The target is the ribosomal silencing factor RsfS from an unclassified member of the Planctomycetota.

Target sequence: MTPRQLALLAAEVCDEKKAKEIIVLDVRKITTISDYFIVCSTTNERQARAIAEGMRMRMKELGRREMGVEGIEDARWVLQDFGDIVLHIFHESQREFYDIEGLWADAKQVRWKKASKKS

Starting minibinder sequence: SLNAGYSYKVVYVAVLLAHKVKMAKEEKGLSEEEVEELIKAYAEKYVKMFEGVSEEELFEAIKEAFEEEMAQ

Modelled complex:
């Protein structure tokens, strides 16, 4: 599974857990320490923890190690590092903090969602 | 690449901001002093995303990431 395919899987896990504002960012031209960021917004701590746990389990099934995780305790901003991809889970109030979109504006967005005409 | 003393959050934000500094330097021909002022402005702007991180710590992380990116 390529890093891009892993990033799309991460976006699907976020969507499955009802996260909002899900974006996939290609950071390969910005840095060498990772290939893709996946960013999403949550409304509560339980939702954020469910996304992180779900992602950890999916990666474990693929034989992929979680390199590190930060912020799971208060869940205002959870960073979950899998090496090739990094998942960022923000509480929606934190996502509304000044100019977070500016932080990754230089990264190209990857289309991750299939057409919604499937039921 | 960055100092082992930084958290994952600091590292990933610092690399994004360092890239912005590089782009601005290249587009506008910024001097070394102007680069440092821009890094300082970014540290000031984004330090509120963190708990337990000072503006000085974020400044140094961005500067280190910028120097690494410029060295290729």
């Amino acid at each position: 599974m390529t890093p891009r395919q892993l990033a799309l899987l991460a976006a699907e896990v976020c969507d499955e857990k009802k996260a909002k504002e899900i974006i996939v960012l290609d950071v390969r031209k910005i840095t060498t320490i990772s290939d893709y960021f996946i960013v999403c917004s949550t409304t509560n701590e339980r939702q954020a923890r469910a996304i992180a746990e779900g992602m950890r389990m999916r990666m474990k099934e693929l034989g992929r190690r979680e390199m590190g995780v930060e912020g799971i305790e208060d869940a205002r901003w959870v960073l979950q590092d899998f090496g090739d991809i990094v998942l960022h889970i923000f509480h929606e109030s934190q996502r509304e903090f000044y100019d977070i979109e500016g932080l990754w504006a230089d990264a190209k967005q990857v289309r991750w969602k299939k057409a919604s005409k499937k039921s | 690449s960055l100092n082992a003393g930084y958290s994952y959050k600091v590292v990933y934000v610092a690399v994004l901001l360092a890239h912005k500094v590089k782009m601005a330097k290249e587009e506008k021909g910024l001097s070394e002093e102007e680069v440092e002022e821009l890094i300082k402005a970014y540290a000031e702007k984004y330090v509120k995303m963190f708990e337990g991180v000072s503006e000085e710590e974020l400044f140094e992380a961005i500067k280190e990431a910028f120097e690494e990116e410029m060295a290729q």

Every effect described here comes from comparing predicted interfaces, so structures and outcomes alike are computed rather than measured.

## H19Y

What does H19Y do in the binder's first helix?

It ranks better, and this variant becomes the parent sequence, the design on which further mutations are made. Tyrosine rests against the target's I30 and D106, just as histidine does. Its larger ring may cover them more fully, but no new partner explains the gain.

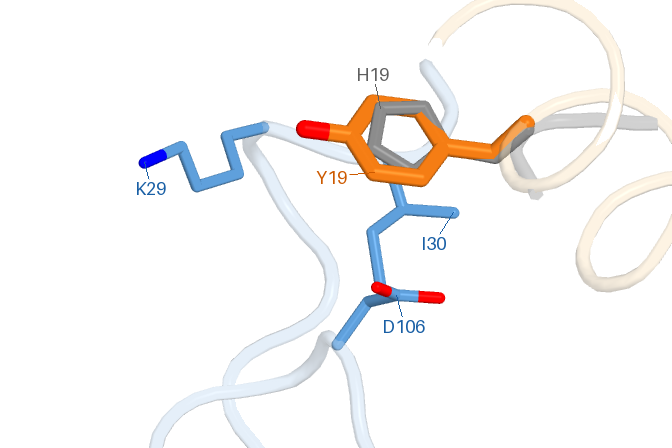
H19Y beside target residues K29, I30 and D106, with the old side chain in gray, the new one in orange and the target in blue. Here and below, any dashes link polar atoms that lie close in one sampled model; the discussion ignores those that don't recur across predictions.

## K9E and Y19E

How does the binder fare with two glutamates in its first helix, K9E and Y19E?

The variant ranks far worse and is discarded. In the parent sequence, binder K9 lies against the target's E70, W77 and L79, and binder Y19 touches the target's D106. The variant cannot be placed reliably, so its contacts are unknown. Repulsion from acidic E70 and D106 is a plausible cause.

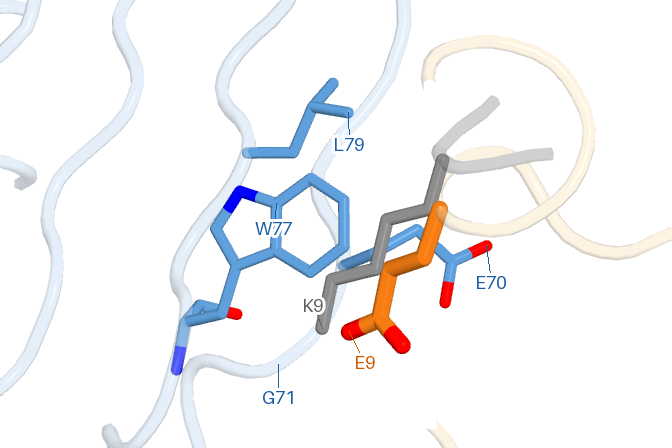
K9E with target residues E70, G71, W77 and L79.

## N3Y and Y12S

What follows from N3Y, in the binder's opening loop, together with Y12S in the first helix?

The pair is expected to enhance affinity, and both mutations join the parent sequence. Binder N3 has no stable partner, whereas Y3 reaches the target's I33, as binder V11 now does too. Serine 12 keeps only the target's F37, giving up tyrosine's contacts with I33, L79, D81 and V86, including a hydrogen bond to D81. New nonpolar cover for I33 may outweigh these losses, or the smaller residue may let the helix settle.

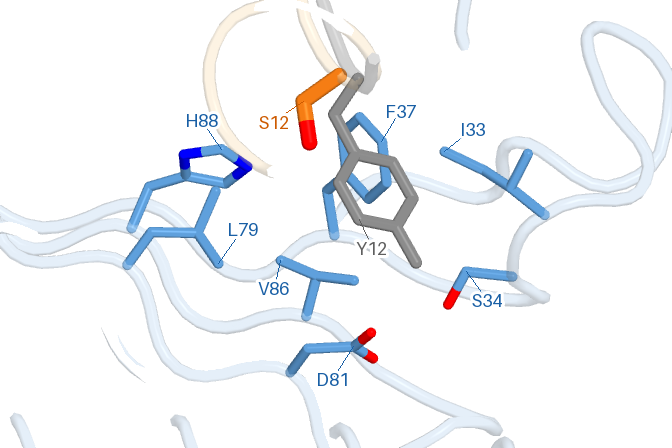
Y12S among target residues I33, F37, L79, D81, V86 and H88.

## Y19L and K48R

Where does a variant with Y19L in the first helix and K48R in the second rank?

It ranks far worse, and neither mutation is kept. Leucine still meets the target's I30 and D106 and adds A107, while arginine turns a glancing contact with target Y98 into packing and a backbone hydrogen bond. Other contacts are gained and lost along the first helix, where binder V15 and L16 leave target I33 and I30, respectively. The helix may sit less favorably, though the contacts give no clear explanation.

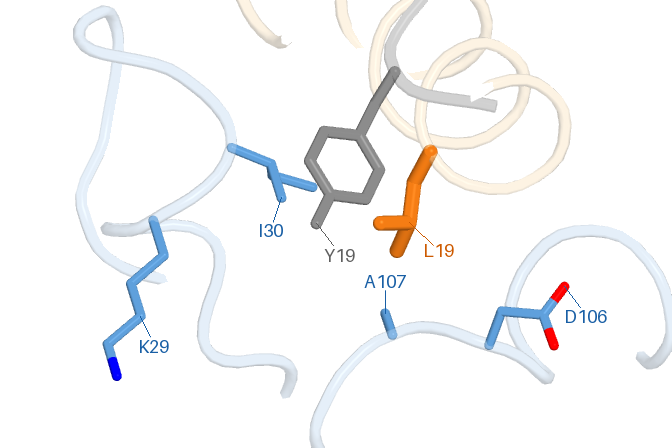
Y19L next to target residues K29, I30, D106 and A107.

## K9E and V13A

What if K9E is paired with V13A, one helical turn away?

A large reduction in affinity is expected, so the parent sequence stands. No dependable binding arrangement emerges. The charge reversal would put an acid beside the target's E70, and alanine would offer less nonpolar surface than valine to target W77 and L103. Both variants containing K9E fare badly, which casts suspicion on it without isolating it.

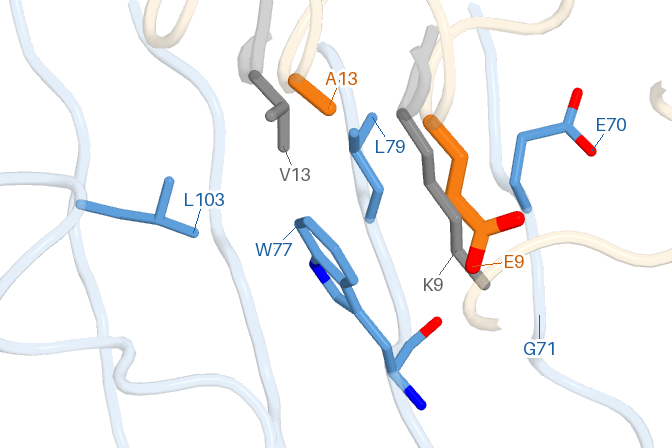
K9E and V13A with target residues E70, W77, L79 and L103.

## K9L and M49W

How do K9L and the second-helix mutation M49W affect the design?

Together they rank far worse and are dropped. Leucine retains lysine's packing partners but loses its hydrogen bond to the backbone of target W77. Tryptophan 49 exchanges the target's F90 and I100 for F97 and D99, while binder K45 and Y46 each lose a contact with D99. The missing lysine bond, a bulky ring in place of flexible methionine, or both could be responsible.

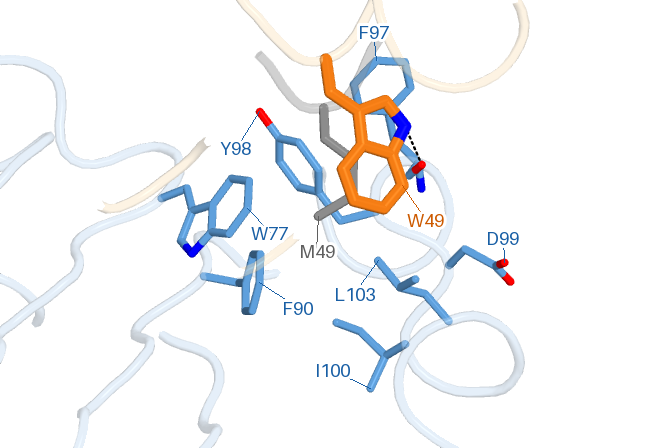
M49W among target residues W77, F90, F97, Y98, D99, I100 and L103.

## Y8V and M49W

And what happens when M49W comes with Y8V in the first helix?

This variant also ranks far worse and is set aside. Valine keeps the backbone hydrogen bond to target E70 and still touches L79 and D81, but lacks tyrosine's bond to the M67 backbone and its packing against G68 and E70. Tryptophan 49 again trades away the target's F90 and I100. That repetition suggests a poor fit, although M49W is not tested alone.

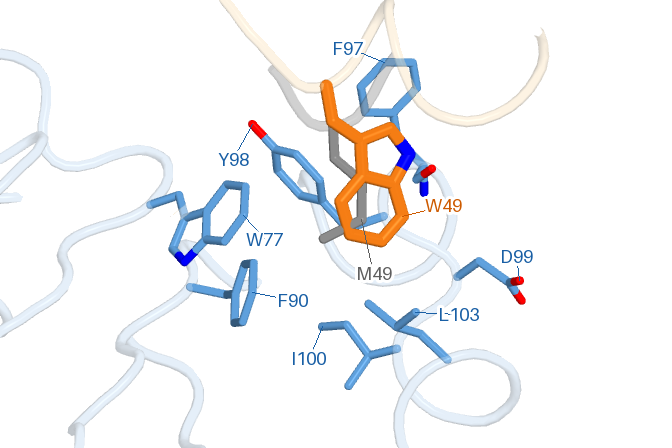
M49W in the Y8V variant, with target residues including W77, F90, F97 and I100.

## L16V and L17F

What comes of changing two neighbors in the first helix, L16V and L17F?

They are expected to reduce affinity greatly and are not retained. Binder L16 spans the target's hydrophobic I30, F37 and L103, whereas the shorter valine touches only W104. Phenylalanine 17 finds no partner beyond target L103, which leucine already meets, and binder K20 moves its hydrogen bond from the backbone of target G102 to that of L103. Poorer filling at position 16 is a likely contributor.

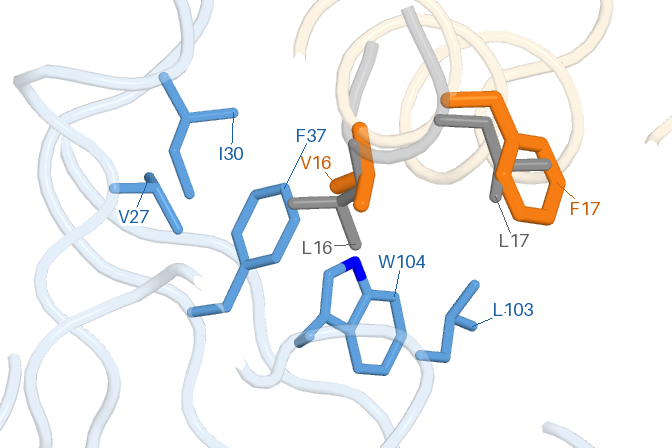
L16V and L17F facing target residues I30, F37, L103 and W104.

## K20M

What is the effect of K20M alone, further along the first helix?

It ranks far worse, so lysine stays. Binder K20 forms a salt bridge with the target's D106, donates a hydrogen bond to the G102 backbone and lies against L103. Methionine preserves only the L103 contact, which suggests that much of lysine's value here is in its charged tip.

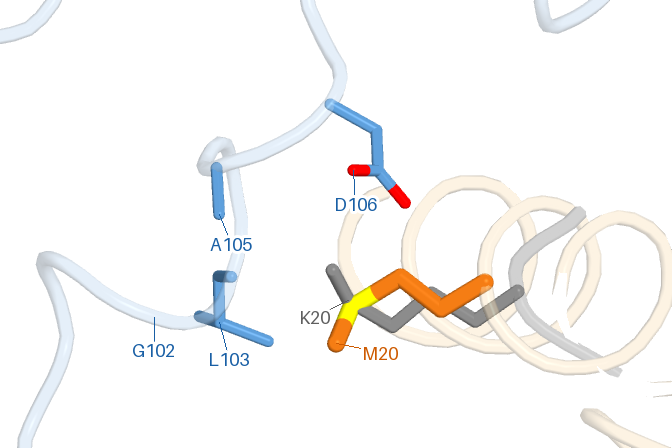
K20M near target residues G102, L103, A105 and D106.

## Y8K and V13K

How does the first helix take two lysines, Y8K and V13K?

Predicted affinity falls steeply, leaving the parent sequence unchanged. Lysine 8 gains a salt bridge to target D81 but sheds several of tyrosine's contacts. Lysine 13 loses valine's contact with target W77, and binder L16 parts from target L103. Placing a charge in the nonpolar surroundings of position 13 may cost more than the salt bridge returns.

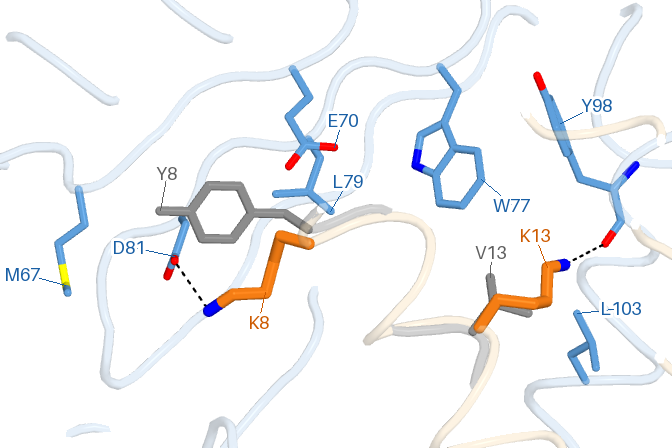
Y8K and V13K with target residues M67, E70, W77, L79, D81 and L103.

## K20P

What does a proline in the first helix, K20P, do?

The variant ranks worse and is not adopted. Proline merely grazes the target's D106, losing lysine's salt bridge and its contacts with target G102 and L103. It also tends to disturb helices. The contacts do not explain why the penalty is smaller than for K20M.

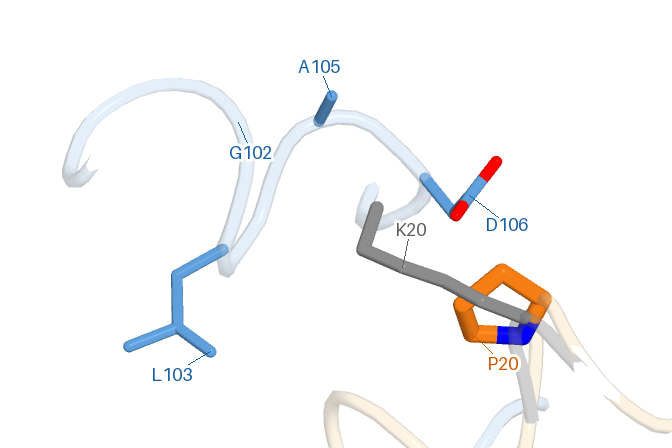
K20P alongside target residues G102, L103, A105 and D106.

## Y8M and M23K

What results from Y8M and M23K, toward opposite ends of the first helix?

The variant ranks better and becomes the parent sequence. Binder M23 has no lasting contact, but K23 forms a salt bridge with the target's D106, joining binder K20. Methionine 8 holds on to target L79 and D81 and the backbone bond to E70, while losing M67 and G68. The added salt bridge plausibly drives the gain, though the mutations are not separated. Binder K45 and Y46 each lose a contact with target D99 here too, so those losses alone are unlikely to explain the earlier setbacks.

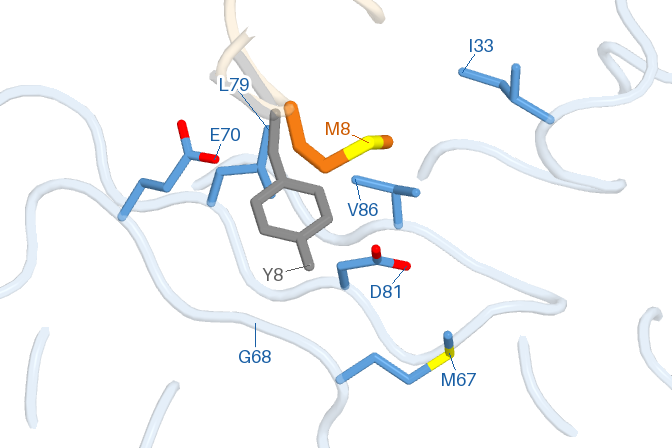
Y8M with target residues M67, G68, E70, L79 and D81.

## K9Y

How does an aromatic side chain, introduced by K9Y, compare with lysine?

It is expected to reduce affinity sharply, and K9 remains. Tyrosine touches the same target residues, E70, W77 and L79, and hydrogen-bonds to the backbones of E70, G71 and W77. However, neighboring binder M8 loses its backbone bond to E70. That loss, or the removal of a positive charge near E70, may matter more than the added bonds.

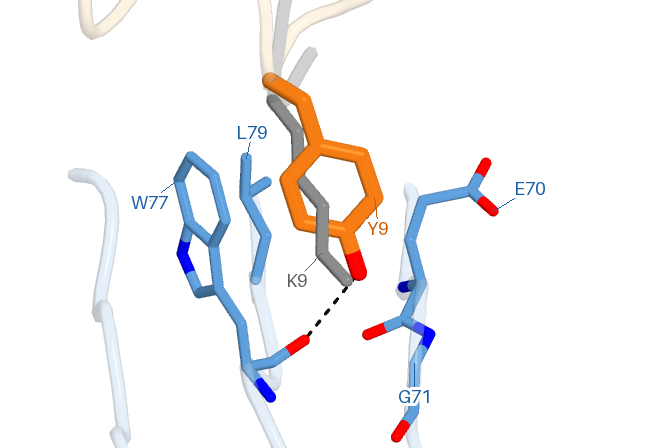
K9Y against target residues E70, G71, W77 and L79.

## Y46V

What happens when Y46V shortens a side chain in the second helix?

The design ranks worse, so tyrosine is kept. Binder Y46 hydrogen-bonds to the target's D99 and leans on L103, while valine makes no consistent contact. Binder M49 also loses touch with L103. Position 46 appears to need a side chain long enough to reach the target.

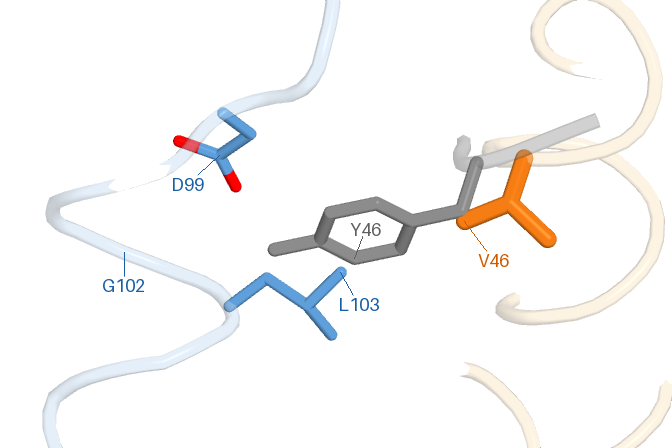
Y46V opposite target residues D99, G102 and L103.

## Y46W and F50Y

What about exchanging aromatic residues, with Y46W and, in the following loop, F50Y?

Affinity is expected to stay about the same, and the parent sequence is retained. Tryptophan 46 gives up the hydrogen bond to target D99 but keeps L103 and adds F97, so packing may compensate for the bond. Tyrosine 50 sits against the target's W77, as phenylalanine does.

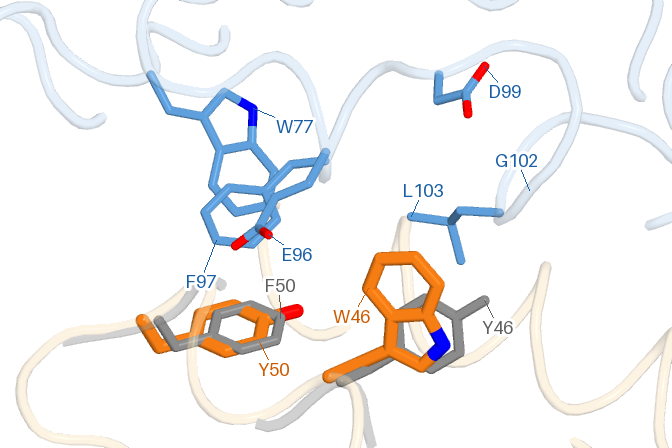
Y46W and F50Y with target residues W77, F97, D99 and L103.

## M49V and F50W

How do M49V and F50W play out at the end of the second helix?

They rank roughly level with the parent sequence and are not carried forward. Valine 49 touches the target's F97 in place of W77, Y98 and L103, while tryptophan 50 maintains contact with W77. Binder K45 gains target F97 and a salt bridge to E101, and binder E51 no longer lies near the like-charged target D74. These gains may offset the lost methionine contacts.

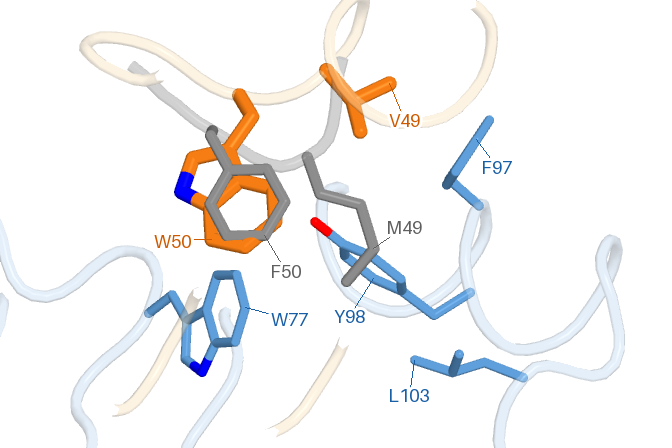
M49V and F50W beside target residues W77, F97, Y98 and L103.

## The resulting design

The best design overall carries N3Y, Y8M, Y12S, H19Y and M23K. It ranks far better than the starting sequence, and its interface is predicted with confidence.

Final sequence: SLYAGYSMKVVSVAVLLAYKVKKAKEEKGLSEEEVEELIKAYAEKYVKMFEGVSEEELFEAIKEAFEEEMAQ

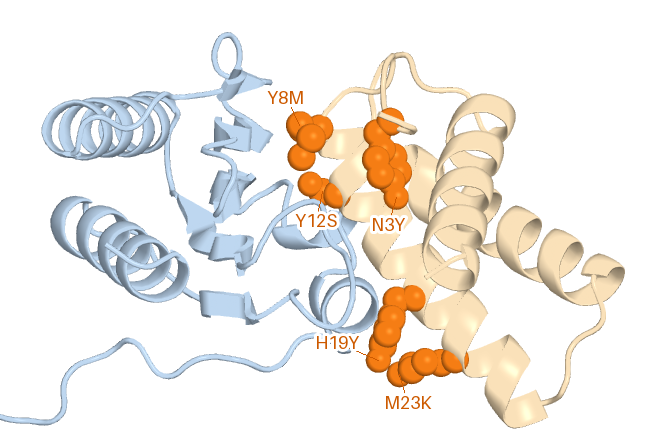
The whole final complex, with the target in pale blue, the binder in pale orange and the side chains that differ from the start as orange spheres.

## What does this target want from a binder?

The predictions favor a first helix with a nonpolar middle and lysines toward both ends. Binder V11, V13, V15, L16 and L17, helped by Y3 in the loop, cover a largely hydrophobic target surface that includes I30, I33, F37, W77, L103 and W104. At one end, binder K9 lies by the target's E70 and bonds to the W77 backbone. At the other, binder K20 and K23 pair with target D106, and tyrosine is preferred to histidine at position 19. Positions 8 and 12 need not be aromatic, since methionine and serine serve there alongside their companion mutations.

The second helix and its loop appear more tolerant. The favored designs have a large aromatic residue at binder position 46 that reaches target L103, and another at 50 against target W77. Methionine suits position 49, and valine is tolerated there when paired with F50W.

The predictions argue most directly against replacing binder K9 or K20, or shortening Y46 to valine. Less certainly, because the evidence comes from paired mutations, they disfavor valine or lysine at 8, alanine or lysine at 13, valine at 16, leucine or glutamate at 19, and tryptophan at 49.